User: The target is ribosome maturation factor RimP, from the Bacteroidota/Chlorobiota group.

Target sequence: MASDTSLDTRIERHARDVLGNDELFVVGISIRGQKGSRLIEIFVDGDQGVGVKDLARISRELAFILEAEDIVKGKYHLNVSTPGAERAFLLERQYQRHVGKKLDLLVVDEDGHISVEGENLGVTDGVLRVRTSSNESMEIPLERISKAQIILPW

Starting minibinder: GEYLAMFPYEASDGDEDEERFIGIYPDGGIVVSAPFLALFEDEDDLDELEEIVEAYIDNGEPTPEEFDEAARRLAERVDAKRRARRR

Backbone model:
């Protein structure tokens, strides 16, 4: 991890540069493998969603930059993604993007972690509102949420 | 979690170990490899890919086999066009 921090930072900066407007944002990046066999994954979301054509443009532009500046030494693979159910939320914008989705939350209290499930009603002033299965609202400060991810309907 | 559908594609003219795929998460999220996207040099072909993906996501349940078949046929047609240009 520490040995690749500079590479991570450069790639993330370039990914942000190719997004083209303020409505798309980098959720995160993943760089795995060693020199000559790296897998680079860029996770992107958008305030109005992200489509295949957005991913194609981002992929094309980022690949061009990586090759032109020889940023990644050796052979590598590049994937572009929107965040899936497996990737926990990292940014407040993700909660607002996914209002209406059911969430699985791990919430920190004094006794450890508790699990909360419910419909994402959005974030206001750093506080997430969630509607539970009993149709009651809960308010959870974002700082107490250790993990948030979308629950799949099936 | 697993992908709702996954479409790997191997181009017939490739000697390289390139992984070409598109995957769709159950929540409608998309993952695509750069080598797969590179097959689509024409915007019309990207438009068709987007239509196939949106129909699968929006209409609920075309079977995974029906999605795979549509995506495979498109990729094969696009690959054939790419190979023809190189001749």
């Amino acid at each position: 991890m520490a040995s690749d921090t500079s590479l991570d930072t450069r790639i993330e900066r370039h990914a942000r540069d190719v997004l083209g407007n303020d409505e798309l944002f980098v959720v995160g990046i993943s760089i795995r493998g060693q020199k000559g066999s790296r897998l680079i994954e860029i996770f992107v979301d958008g305030d109005q969603g992200v489509g295949v054509k957005d991913l194609a443009r981002i992929s094309r532009e980022l690949a061009f930059i990586l090759e032109a500046e020889d940023i990644v030494k050796g052979k590598y693979h590049l994937n572009v993604s929107t965040p899936g159910a497996e990737r926990a939320f990292l940014l407040e914008r993700q909660y607002q993007r996914h209002v209406g989705k059911k969430l699985d939350l791990l919430v920190v209290d004094e006794d450890g972690h508790i699990s909360v499930e419910g419909e994402n009603l959005g974030v206001t002033d750093g506080v997430l509102r969630v509607r539970t299965s009993s149709n009651e609202s809960m308010e959870i400060p974002l700082e107490r949420i250790s993990k948030a991810q979308i629950i799949l309907p099936w | 979690g697993e992908y709702l559908a996954m479409f790997p594609y191997e181009a017939s003219d490739g000697d390289e170990d390139e992984e070409r795929f598109i995957g769709i998460y159950p929540d409608g999220g998309i993952v695509v490899s750069a080598p797969f996207l590179a097959l689509f040099e024409d915007e019309d072909d990207l438009d068709e890919l987007e239509e196939i993906v949106e129909a699968y996501i929006d209409n609920g349940e075309p079977t995974p086999e029906e999605f795979d078949e549509a995506a495979r046929r498109l990729a094969e047609r696009v690959d054939a066009k790419r190979r023809a240009r190189r001749r």

Expert: All structures and binding outcomes here come from computational prediction, and none is an experimental measurement.

User: With the starting binder as the template, could F21L+L49V boost binding to RimP?

Expert: No, it is predicted to reduce binding sharply. In the template, F21 on the second strand rests against the target's N79, and L49 on the second helix meets the target's V52. The mutant has no reliable docked arrangement. Both changes shrink a hydrophobic side chain, which may loosen the fit, but their effects cannot be separated.

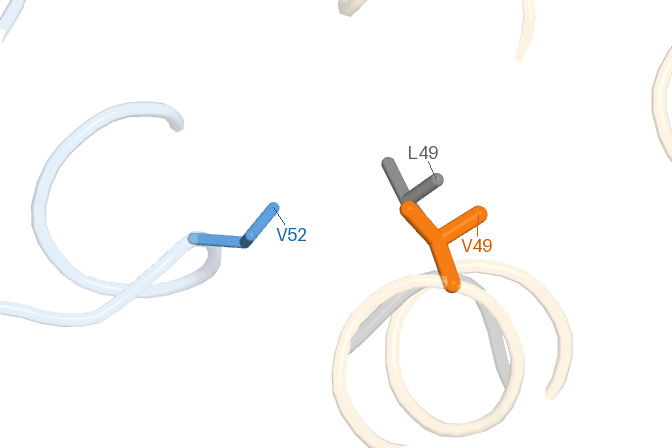
L49V beside the target's V52, with the old side chain in gray, the new one in orange and target residues in blue. The close-ups each come from a single predicted structure, whose polar contacts are dashed; a bond that most other predictions lack is treated as absent in the text.

User: Does F21N alone strengthen or weaken the complex?

Expert: It weakens the predicted complex. The phenylalanine ring lies against the target's N79, whereas asparagine makes no lasting contact with RimP. Although N79 is polar, it seems better served by a broad surface to lean on than by a small polar partner.

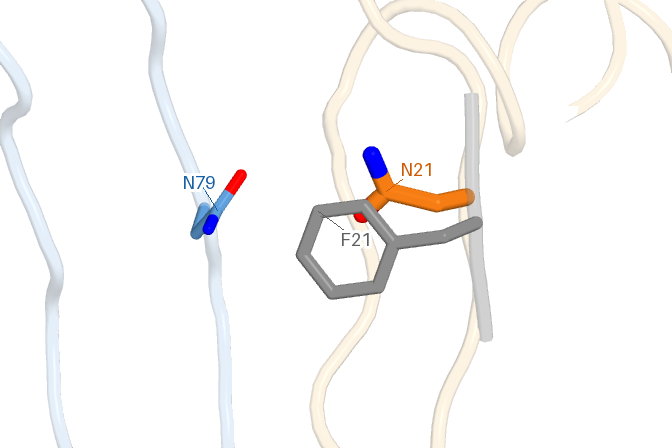
F21N with the target's N79.

User: How would you categorise E50D: affinity-enhancing, affinity-reducing or affinity-neutral?

Expert: Affinity-neutral in the prediction, so the template stays. E50, on the binder's second helix, touches the target's V52 and K53 and hydrogen-bonds to the K53 backbone. The shorter aspartate still touches K53 but bonds to the V52 backbone instead. Backbone NH groups are exposed at the start of a helix like this one, so either acid can probably find a partner.

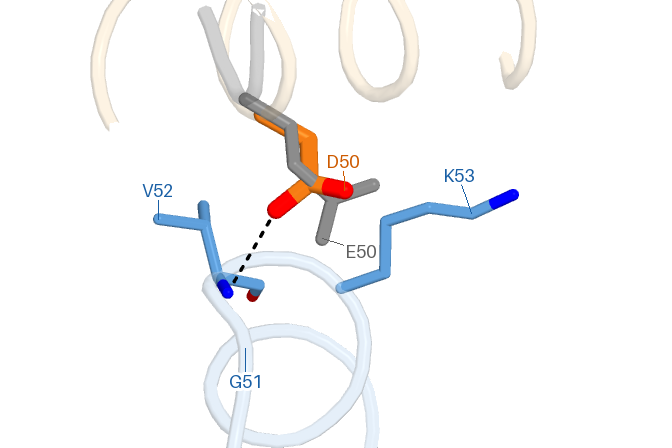
E50D with the target's G51, V52 and K53.

User: Could I30M+A34V+L37Y improve the binder's hold?

Expert: No, the predicted hold is far weaker, with no trustworthy placement on the target. In the template, I30 on the third strand touches RimP's V52 and L55 and hydrogen-bonds through its backbone to T82. A34, on the first helix, nestles against the target's L78 and shares a backbone hydrogen bond with it, while L37 meets the target's A56. Extra bulk could disrupt this close fit, though no single change can be blamed.

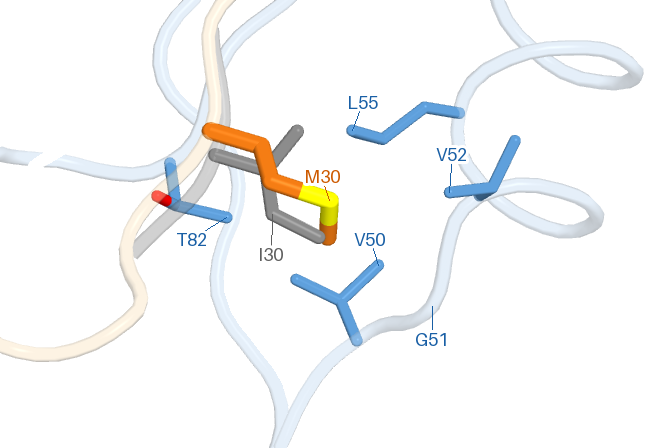
I30M with the target's V50, G51, V52, L55 and T82.

User: Does L37W+L46Y make the complex stronger or weaker?

Expert: Much weaker, according to the prediction. The binder's two leucines converge from separate helices on the target's A56, and with the aromatics in place no convincing complex forms. Alanine's small side chain lets helices approach closely, so two large rings together may be more than the space allows.

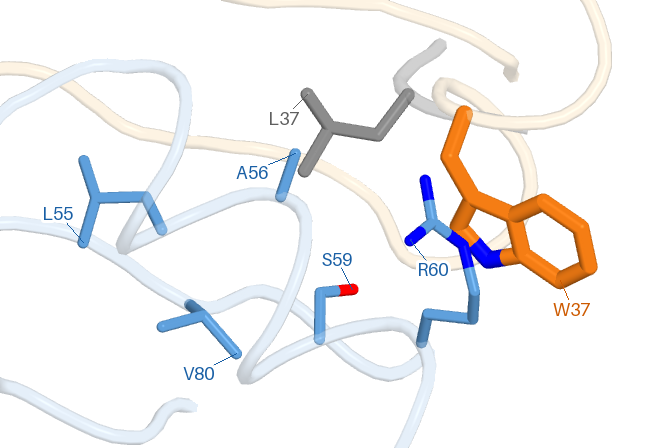
L37W with the target's L55, A56, S59, R60 and V80.

User: Which category does V32N+E43Q fall into?

Expert: Strongly affinity-reducing, as modelled. The binder's V32 pairs backbone to backbone with the target's V80, and E43 on the second helix forms a salt bridge with the target's K53. The mutant cannot be positioned with confidence. Asparagine favors strands less than valine does, and glutamine lacks the charge for a salt bridge, so either change could contribute.

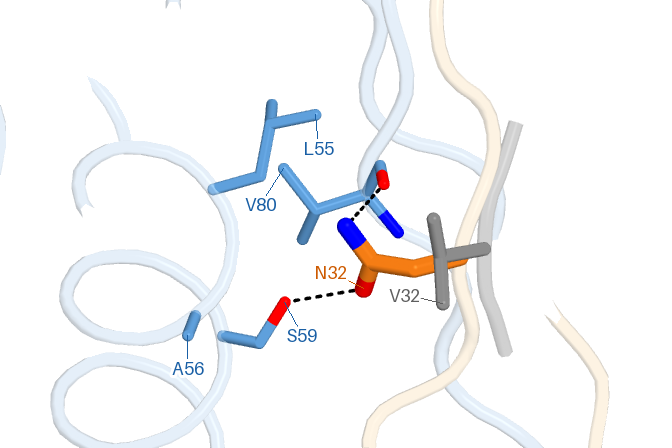
V32N with the target's L55, A56, S59 and V80.

User: Could A34T+D47Y+L49Y boost binding?

Expert: No, predicted binding drops a great deal. In the template, A34 sits against RimP's L78, D47 forms a salt bridge with its K53, and L49 touches its V52. No dependable binding mode remains. The mutant removes a favorable charge and enlarges two side chains that already meet the target, and any of these could be costly.

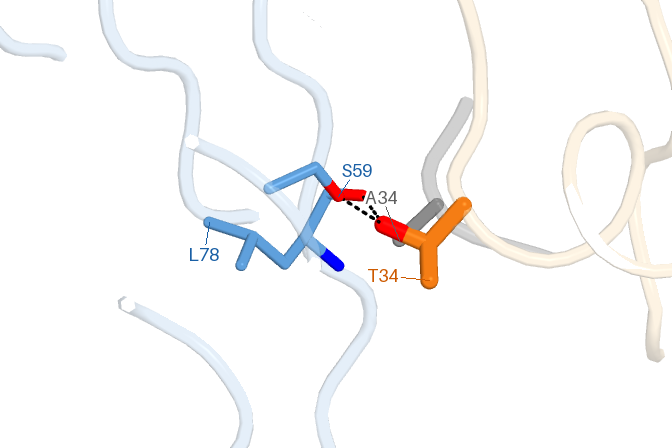
A34T with the target's S59 and L78.

User: Does Y25F+E50Q strengthen or weaken the complex?

Expert: Neither, by prediction, and it is not carried forward. Y25, on the binder's second strand, lies against the target's G84, a contact that phenylalanine does not sustain. Q50 gives up contact with the target's V52 but keeps the hydrogen bond to the K53 backbone, while the binder's E43 and D47 settle against K53. Position 50 apparently can bond there without a charge.

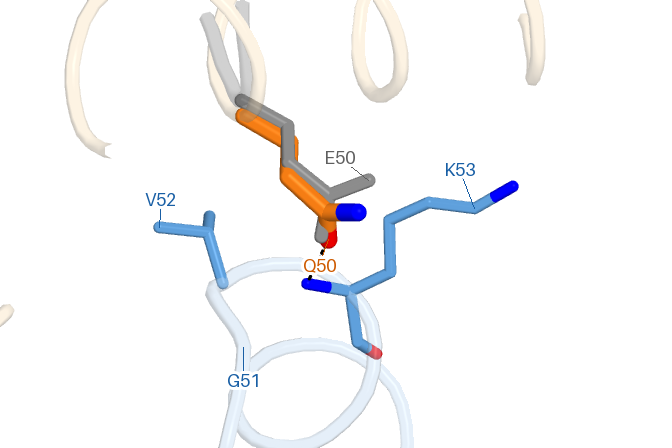
E50Q with the target's G51, V52 and K53.

User: How would you classify G1A+Y25R?

Expert: Affinity-enhancing in the model, and it becomes the template. The binder's first residue has no stable contact with RimP as either glycine or alanine. Where Y25 simply rests on the target's G84, R25 forms a salt bridge with E41 and hydrogen-bonds to S81 and the T82 backbone. The binder's D27 also gains a backbone hydrogen bond with the target's A85 and contact with E86. Arginine's reach and positive charge plausibly suit this polar, acidic patch, although the two changes are not separated here.

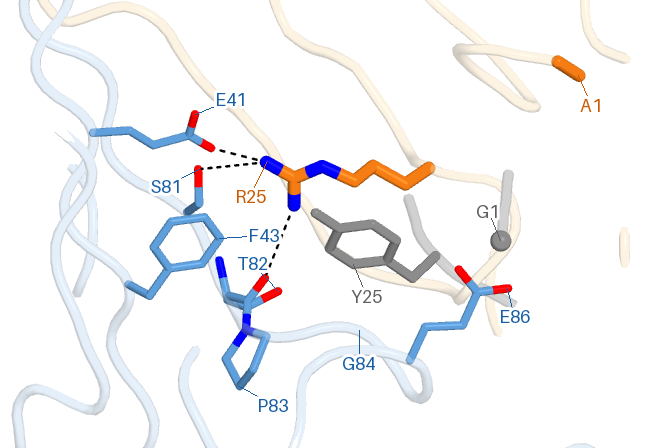
Y25R, made together with G1A, with the target's E41, F43, S81, T82, P83, G84 and E86.

User: Could S33D+E50F tighten binding from there?

Expert: No, predicted binding falls steeply, and the mutant finds no credible position. S33, on the binder's third strand, only grazes the target's L78 and N79, while E50 hydrogen-bonds to the K53 backbone. Phenylalanine's side chain cannot make that bond, and aspartate puts a charge beside the paired strands. Which matters more is unresolved.

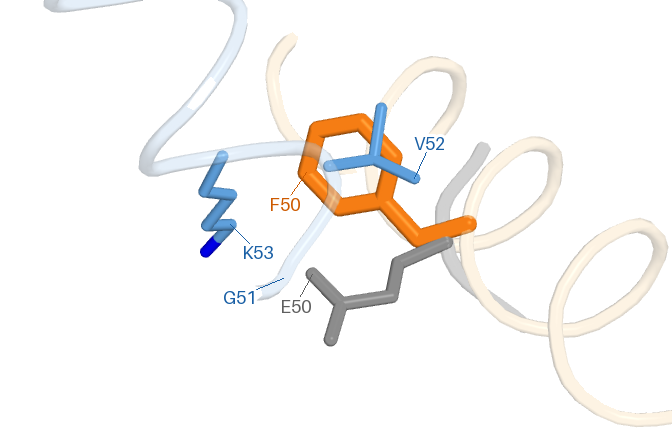
E50F with the target's G51, V52 and K53.

User: Does R25N strengthen or weaken the complex?

Expert: It is predicted to weaken it. R25 reaches the target's E41, S81 and T82, while asparagine holds on to none of them. Polarity alone therefore seems insufficient, and arginine's length, charge or both probably matter. This supports Y25R as the useful part of the earlier pair.

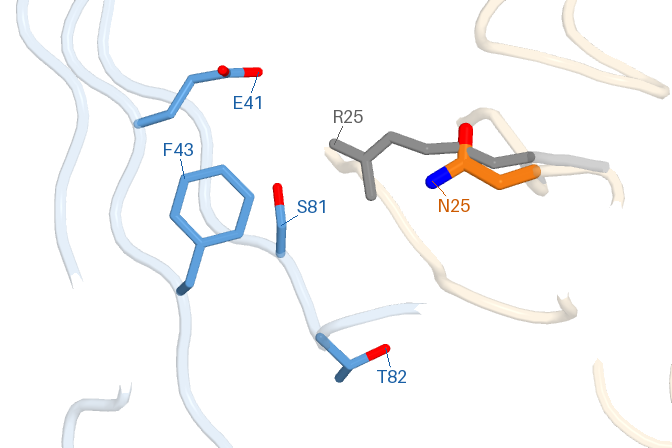
R25N with the target's E41, F43, S81 and T82.

User: How would you categorise L37F?

Expert: Its computed effect is affinity-neutral, so the template keeps leucine. L37 touches the target's L55 and A56, and phenylalanine extends that contact to V52 and S59. Meanwhile, the binder's E50 loses its hydrogen bond to the K53 backbone. The ring fits in this template, but covering more surface brings no evident gain.

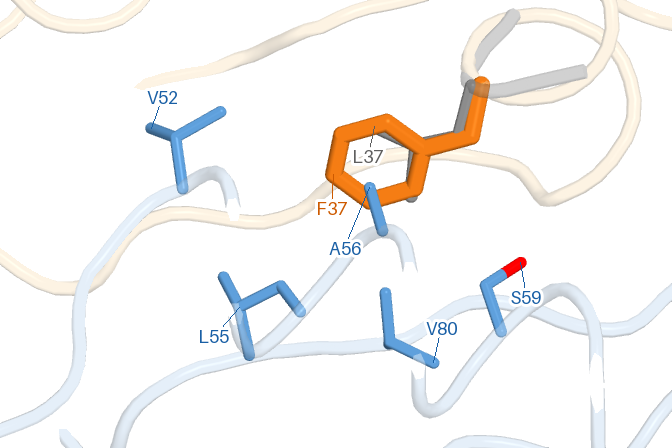
L37F with the target's V52, L55, A56, S59 and V80.

User: Could P26R boost binding?

Expert: Yes, it is predicted to, and it joins the template. P26, in the loop after the binder's second strand, only brushes W154 at the end of the target chain. R26 hydrogen-bonds to W154 through its own backbone, although E50's bond to the target's K53 backbone disappears. Replacing proline frees a backbone NH and relaxes the loop, which may matter more than arginine's charge.

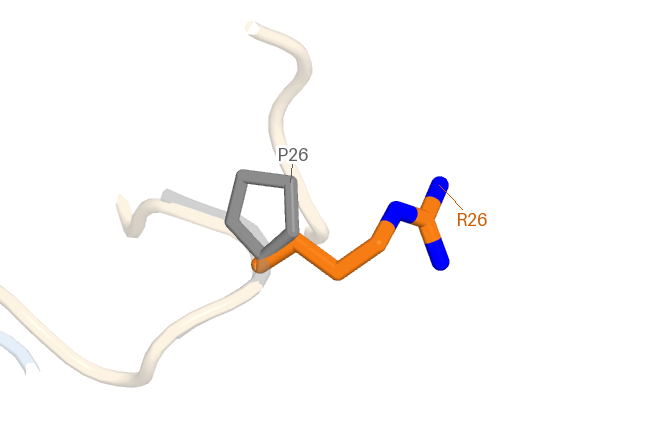
P26R, with no target residue near enough to be drawn.

User: Does L4A+E50Q+Y56L strengthen or weaken the complex?

Expert: It strengthens the modelled complex, and all three changes enter the template. L4 on the binder's first strand and Y56 on its second helix have no persistent target contact, but A4 and L56 both meet RimP's W154. Smaller side chains may make room for the tryptophan ring. Q50 keeps glutamate's contact and hydrogen bond with the target's V52 but no longer touches K53. Elsewhere, the binder's D27 loses some contacts with A85 and E86, and its V53 leaves V52. The gain belongs to the set, since no change is isolated.

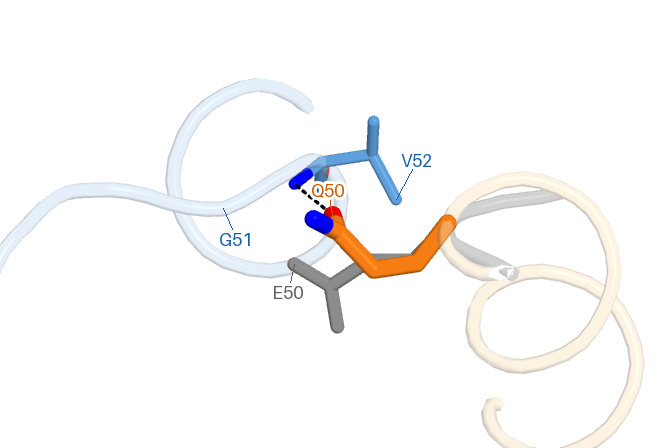
E50Q with the target's G51 and V52, the old binder being overlaid on the new pose.

User: Which category fits I30V+L37F?

Expert: Markedly affinity-reducing, in the prediction. V30 keeps the backbone-mediated hydrogen bonds that I30 makes to the target's T82, and F37 again adds V52 and S59 to leucine's contacts with L55 and A56. The binder's R25 even regains a bond to S81, and D27 recovers contacts with A85 and E86. These contacts do not explain the drop. L37F is neutral only in an earlier template, so I30V cannot be assumed responsible.

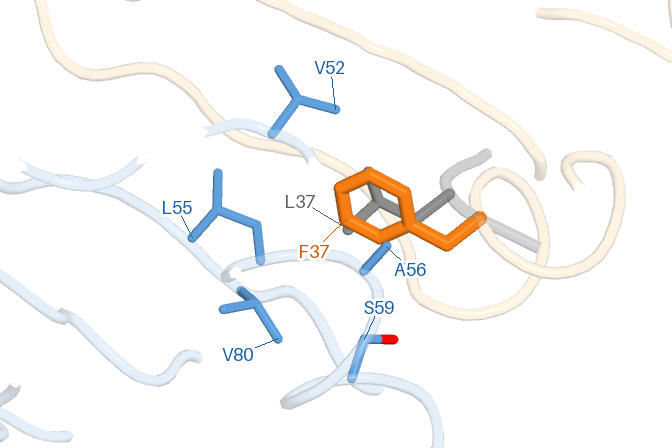
L37F, from the I30V+L37F mutant, with the target's V52, L55, A56, S59 and V80.

User: Could L37F+I57R improve binding?

Expert: No, binding is expected to be far weaker. F37 spreads over the target's V52, L55, A56 and S59 as before, and the binder's D27 gains contact with A85. I57, on the second helix, lightly brushes the target's L152, P153 and W154, whereas arginine skims only W154. A charge may be unwelcome beside these nonpolar residues. However, this mutant and the previous one share L37F, so the ring itself may suit the current template poorly.

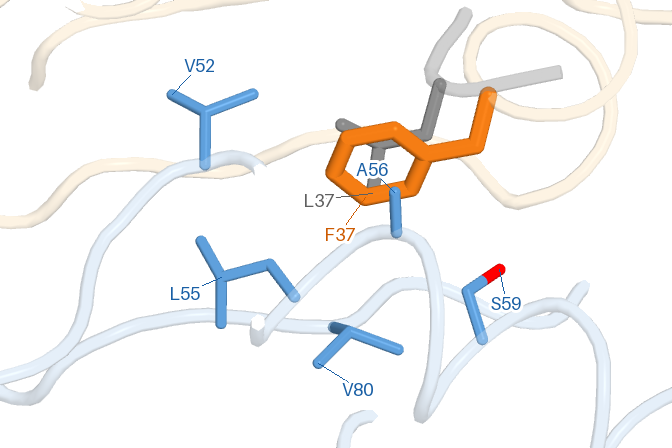
L37F, from the L37F+I57R mutant, with the target's V52, L55, A56, S59 and V80.

User: Which design comes out best overall?

Expert: The template carrying G1A+L4A+Y25R+P26R+E50Q+Y56L. Its predicted binding is far better than the starting binder's, and its interface is modelled with confidence.

Final sequence: AEYAAMFPYEASDGDEDEERFIGIRRDGGIVVSAPFLALFEDEDDLDELQEIVEALIDNGEPTPEEFDEAARRLAERVDAKRRARRR

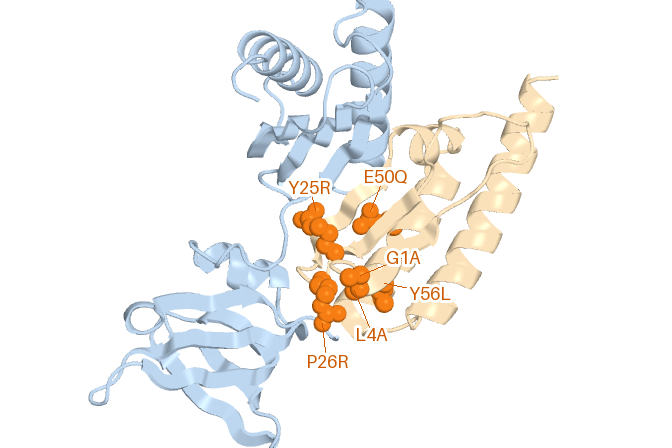
The whole final complex, with the target in pale blue, the binder in pale orange and side chains that differ from the start as orange spheres.

User: What does this target want from a binder?

Expert: The predictions favor backbone pairing along RimP's exposed strand, with the binder's I30, V32 and A34 meeting T82, V80 and L78. Alongside, they favor an aromatic F21 against the target's N79 and a long, positive R25, though in the final design that arginine retains only its bond to the T82 backbone.

Against the target's helix, the favored arrangement has leucines at binder positions 37, 46 and 49 covering V52, L55 and A56, with acidic E43 and D47 facing K53. Support for several of these comes only from combined changes. Position 50 accepts glutamate, aspartate or glutamine, all able to bond to the target's backbone.

Around the target's W154, the predictions favor arginine over proline at 26, and modest nonpolar side chains at 4 and 56, which improve the design together with Q50. At the edges, the binder's D17 and D58 form salt bridges with the target's K75 and K101, though neither is varied.

The predictions argue against asparagine at 21 or 25, and against combinations that crowd the helix contact with aromatics or remove the acids facing K53. Phenylalanine at 37 is best avoided too: it touches more of RimP, yet no mutant carrying it improves predicted binding.